Researcher: The target is a sucrose phosphatase-like domain-containing protein from Bacillales.

Target sequence: MRMFASDLDRTLIYSNKALDDFGQSAESLIGVERKDDKEIAFMTSKALKMLKEISAQMLFVPVTTRTFEQYQRIFIFQESFNFPYAVTSNGANIHYNGTSMEEWSCIVRKRLKAECALLEEMMERSQGFELKGKIKTAENLFFYYILEEKLTAAAKEDIIRLAESFGWRISHQGRKLYFIPNPICKGEAVKFIKDREGINKVFGAGDSVLDHDFLKICDYPYVPNHGELAANKSLSHPYLISNNAGAEAGEEILNDIFNNIQERV

Starting minibinder: MKFKFEKSEEKEEFLEFLERMLNAFVEMLEFLEEMLEKFGNSKGSEEYEELLFLYFFFRRMAREIYLMRKEVKSEEDEQ

Modeller: All structures and outcomes here are predicted rather than measured, so real binding may differ.

Researcher: What do R59Y and R63I, in the binder's second helix, do?

Modeller: Computed binding drops sharply. R59 originally hydrogen-bonds to the backbone of target K113 and C116, and R63 to that of target S165. The variant has no reliable placement, plausibly because neither new side chain reproduces those bonds. The starting design remains the template.

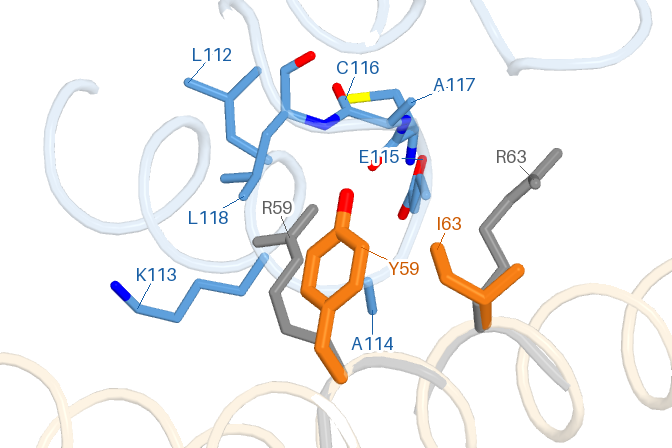
R59Y and R63I are overlaid on the earlier pose beside target L112 to L118, with old side chains gray, new ones orange and target residues blue. In every panel, a dashed line is a polar contact in that particular model; the text goes by what most predictions agree on, which may be fewer bonds.

Researcher: What about V26Q, in the first helix, with R63Y?

Modeller: The modelled interface deteriorates badly. V26 rests against target K110 and K113, where a polar glutamine may fit poorly, and the arginine at 63 goes again. Without a dependable pose, the cause stays uncertain.

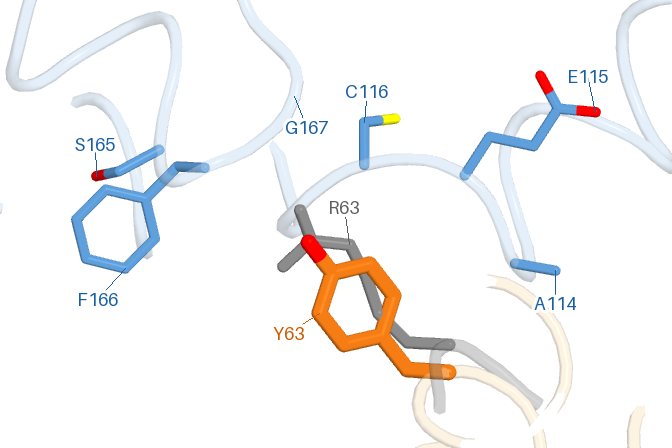
R63Y is superimposed on the earlier pose near target C116, S165 and F166.

Researcher: And R59Y with R63H?

Modeller: Again computed binding falls steeply, with no credible pose. Histidine can form hydrogen bonds but lacks arginine's reach, and it does not rescue a binder carrying Y59.

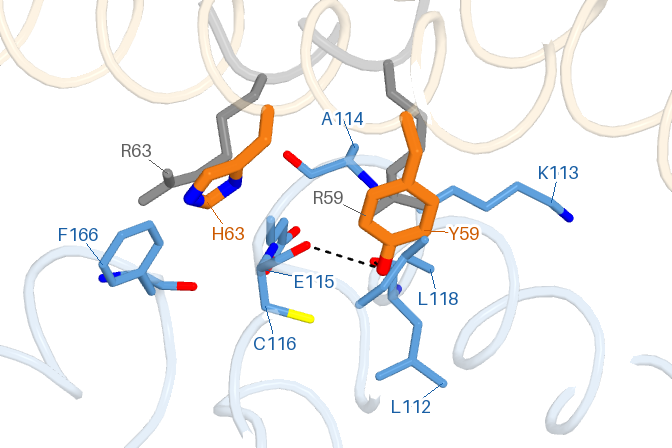
R59Y and R63H appear with target K113, C116, L118 and F166.

Researcher: How do R63F and Y66H fare?

Modeller: Computed binding goes up, and this becomes the template. F63 gives up the hydrogen bond but lies against target E115, C116, S165, F166 and G167, suggesting that this patch suits a flat, nonpolar ring. H66 touches target E115 as tyrosine did, while binder R69 gains a salt bridge to E115 and binder E33 adds packing against target K113. Neither substitution can take sole credit.

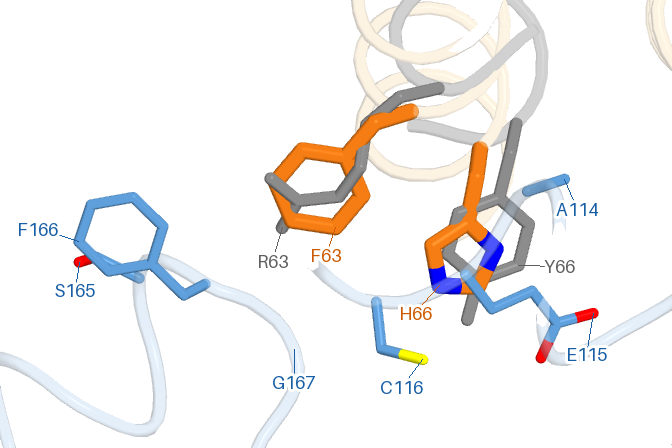
R63F and Y66H are shown with target E115, C116 and S165 to G167.

Researcher: What if H66Y restores the tyrosine, alongside R69H?

Modeller: The modelled interface deteriorates. Y66 touches target A114 and E115, but H69 makes no lasting contact. Shorter and mostly neutral, it loses the salt bridge to E115, which is the likely cost.

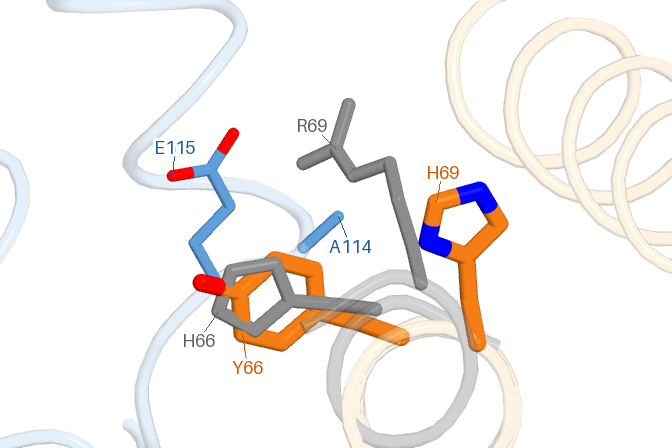
H66Y and R69H are drawn beside target A114 and E115.

Researcher: What comes of K2N, in a loop, and L29I, in the first helix?

Modeller: The modelled interface improves, and both join the template. Position 2 has no stable target contact either way, and I29 leans on target K113 as leucine did. The contacts do not explain the gain.

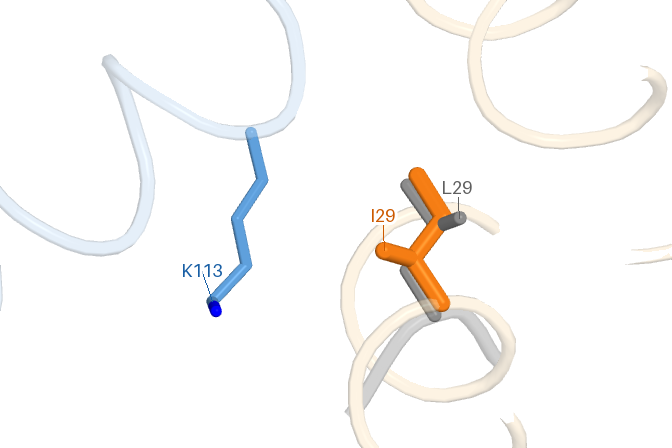
L29I is shown next to target K113.

Researcher: And F14M with S74A, one in each helix?

Modeller: Computed binding is essentially unchanged. Neither position engages the target before or after, and the template stays as it is.

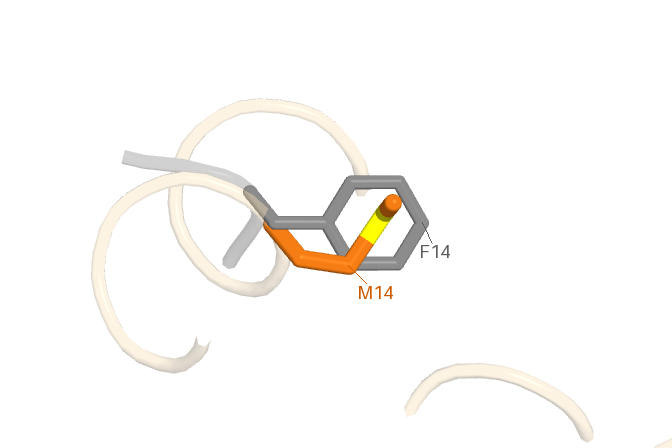
F14M is shown with no target residue near enough to draw.

Researcher: What happens with L22A and E33G in the first helix?

Modeller: Computed binding goes down a long way. L22's contact with target A114 and E33's salt bridge to target K113 both vanish. Binder R59 also loses its bond to the K113 backbone, and binder R69 its bridge. A new bridge from binder E30 to K113 and a backbone bond between binder F63 and A114 apparently cannot compensate. Glycine may also loosen the helix.

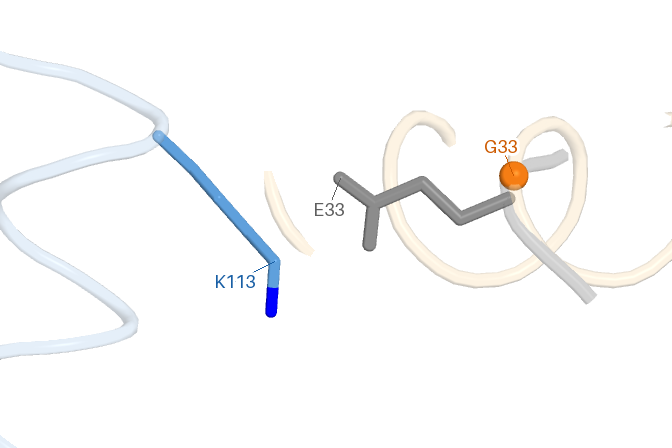
E33G appears beside target K113.

Researcher: How about F63M with H66Y?

Modeller: The modelled interface deteriorates severely. M63 makes a backbone bond to target A114 and touches C116, A117 and F166, but lacks the ring's contacts with E115, S165 and G167. Y66 still meets target E115. Binder L22 and R69 lose their contacts, and binder R60 comes near the like-charged target R125. Flexible methionine may let the helix settle less favorably.

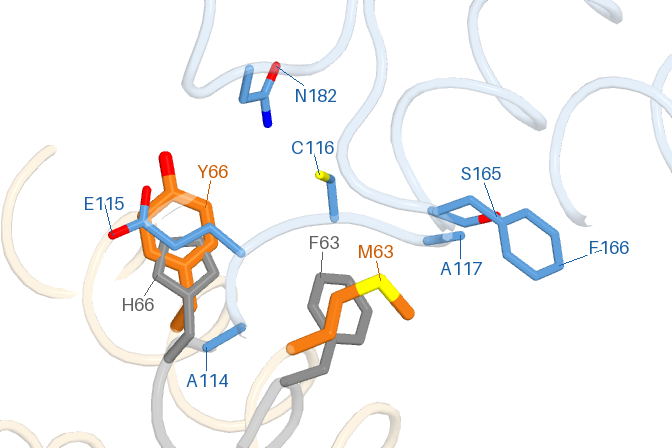
F63M and H66Y are displayed with target A114 to A117, S165 and F166.

Researcher: What do V26T, A62K and F63A do together?

Modeller: They send computed binding far down, leaving no trustworthy pose. In the template, V26 meets target K110 and A62 sits against target A114. Lysine may crowd that spot, while alanine removes the ring at 63 and threonine makes 26 more polar. Any of these could contribute.

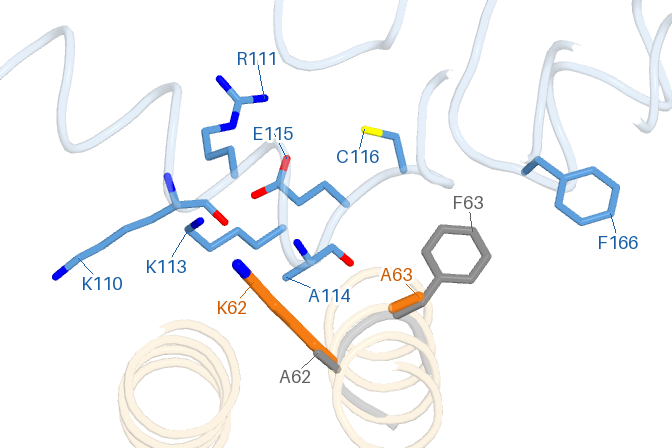
F63A and A62K are laid over the earlier pose near target A114, E115 and F166.

Researcher: And E33Q with F56K, in the second helix?

Modeller: There is a large fall in computed binding. Neutral Q33 only grazes target K113, forfeiting the salt bridge. F56 lies against target L118 and E121, whereas K56 keeps only L118, and binder R59 loses its bond to the K113 backbone. Both the charge and the ring may matter.

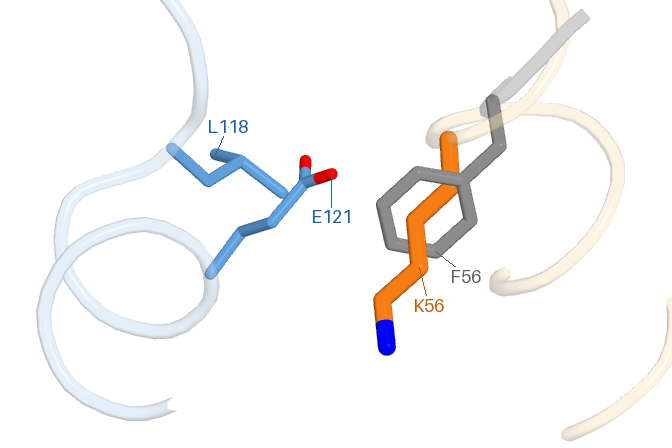
F56K is pictured with target L118 and E121.

Researcher: What about L22S, E33M and F56L?

Modeller: Computed binding goes down. The smaller S22 and L56 hardly reach target A114 and L118, respectively. M33 touches target K113 without pairing charges, and binder R69's bridge is lost. New links may soften the loss: binder N23 hydrogen-bonds to target K110, binder E30 bridges to K113, and binder F63's backbone bonds to A114.

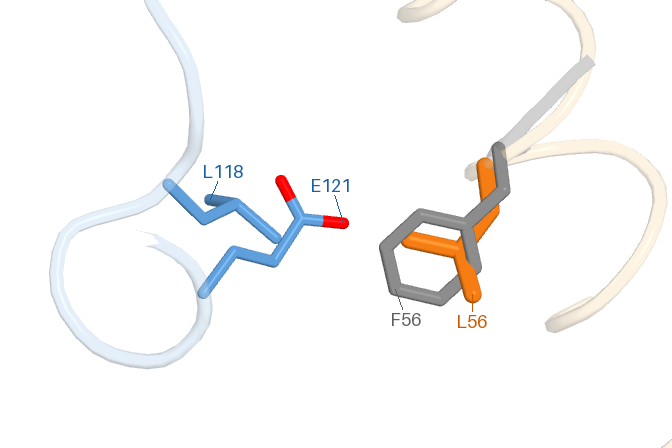
F56L is drawn alongside target L118 and E121.

Researcher: How does a variant with I29K, E33I and R69I do?

Modeller: Its modelled interface deteriorates greatly, and its placement is unreliable. Isoleucines cannot make the salt bridges to target K113 and E115, and K29 puts a positive charge where K113 would probably repel it.

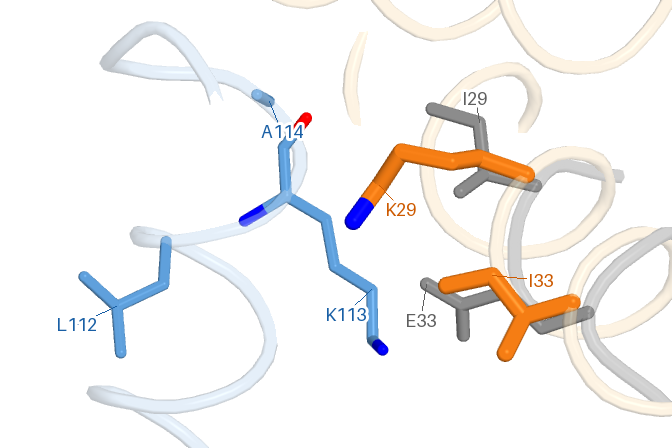
E33I and I29K are overlaid on the earlier pose by target L112, K113 and A114.

Researcher: And E30V, E33K and R69T?

Modeller: Computed binding plunges, with no convincing pose. The glutamates facing target K113 become nonpolar and positive, respectively, and target E115 loses its arginine partner. Lost charge complementarity is a likely cause.

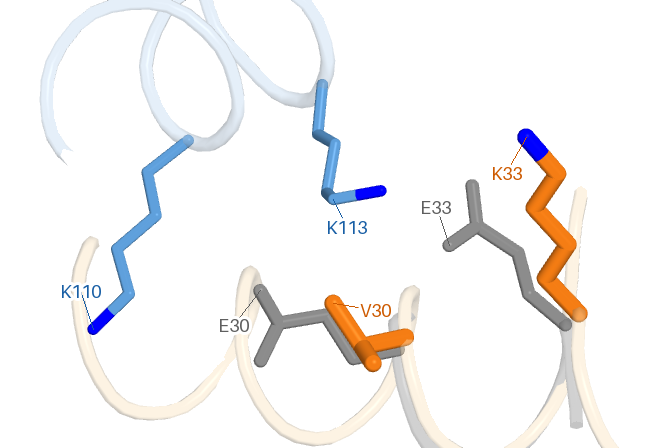
E30V and E33K are superimposed on the earlier pose near target K110 and K113.

Researcher: What follows from E10G and E27D in the first helix?

Modeller: The modelled interface holds about level. Neither position has a persistent target contact in either form, and the substitutions are not kept.

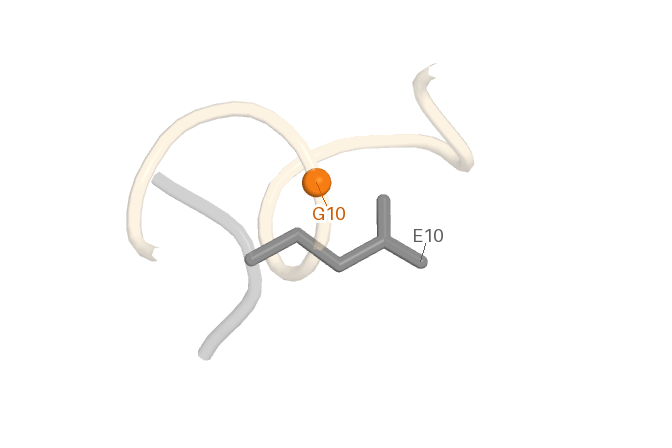
E10G appears without any target residue in drawing range.

Researcher: What about L22I and E34A in that helix, with K43P in a loop?

Modeller: Computed binding goes up, making this the template. I22 only brushes target A114, where leucine packed, and positions 34 and 43 have no steady contact before or after. Binder F63 gains the backbone bond to A114, but poorer variants have that too, so the contacts leave the gain unexplained. Alanine might stabilize the helix and proline stiffen the loop.

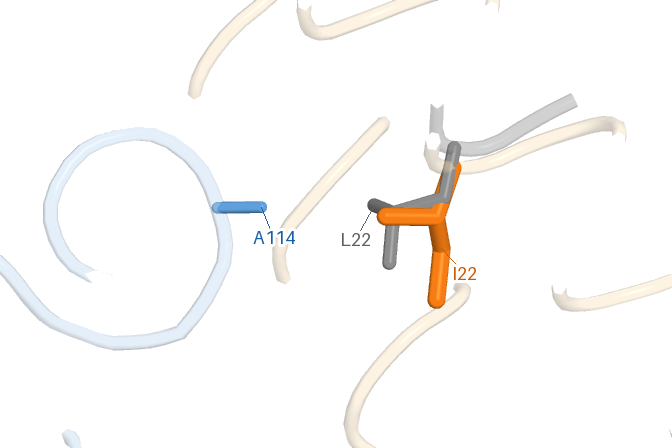
L22I is shown beside target A114.

Researcher: Which design comes out best overall?

Modeller: That one, with computed binding far above the start. It carries K2N, L22I, L29I, E34A, K43P, R63F and Y66H.

Final sequence: MNFKFEKSEEKEEFLEFLERMINAFVEMIEFLEAMLEKFGNSPGSEEYEELLFLYFFFRRMAFEIHLMRKEVKSEEDEQ

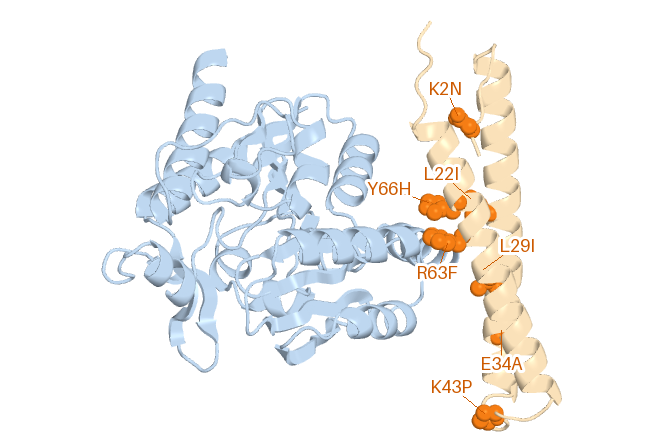
The final complex shows the target in pale blue and the binder in pale orange, with side chains that differ from the start as orange spheres.

Researcher: What does this target want from a binder?

Modeller: The predictions favor two helices gripping the target from K110 to L118. Binder R59 hydrogen-bonds to the backbone of target L112, K113 and C116, while a phenylalanine at 63 covers target E115, C116 and S165 to G167. Complementary charges flank them, with binder E33 pairing with target K113 and binder R69 with target E115.

Around these, they favor branched nonpolar side chains at binder 26 and 29 against target K110 and K113, glutamate at 30 beside K113, an aromatic ring at 56 on L118, a small residue at 62 against A114, and histidine at 66 on E115. They disfavor replacing R59, shrinking the rings at 56 or 63, crowding 62, removing either salt bridge, or placing positive charge near target K113. Since the substitutions come in groups, each preference for a single position remains an inference.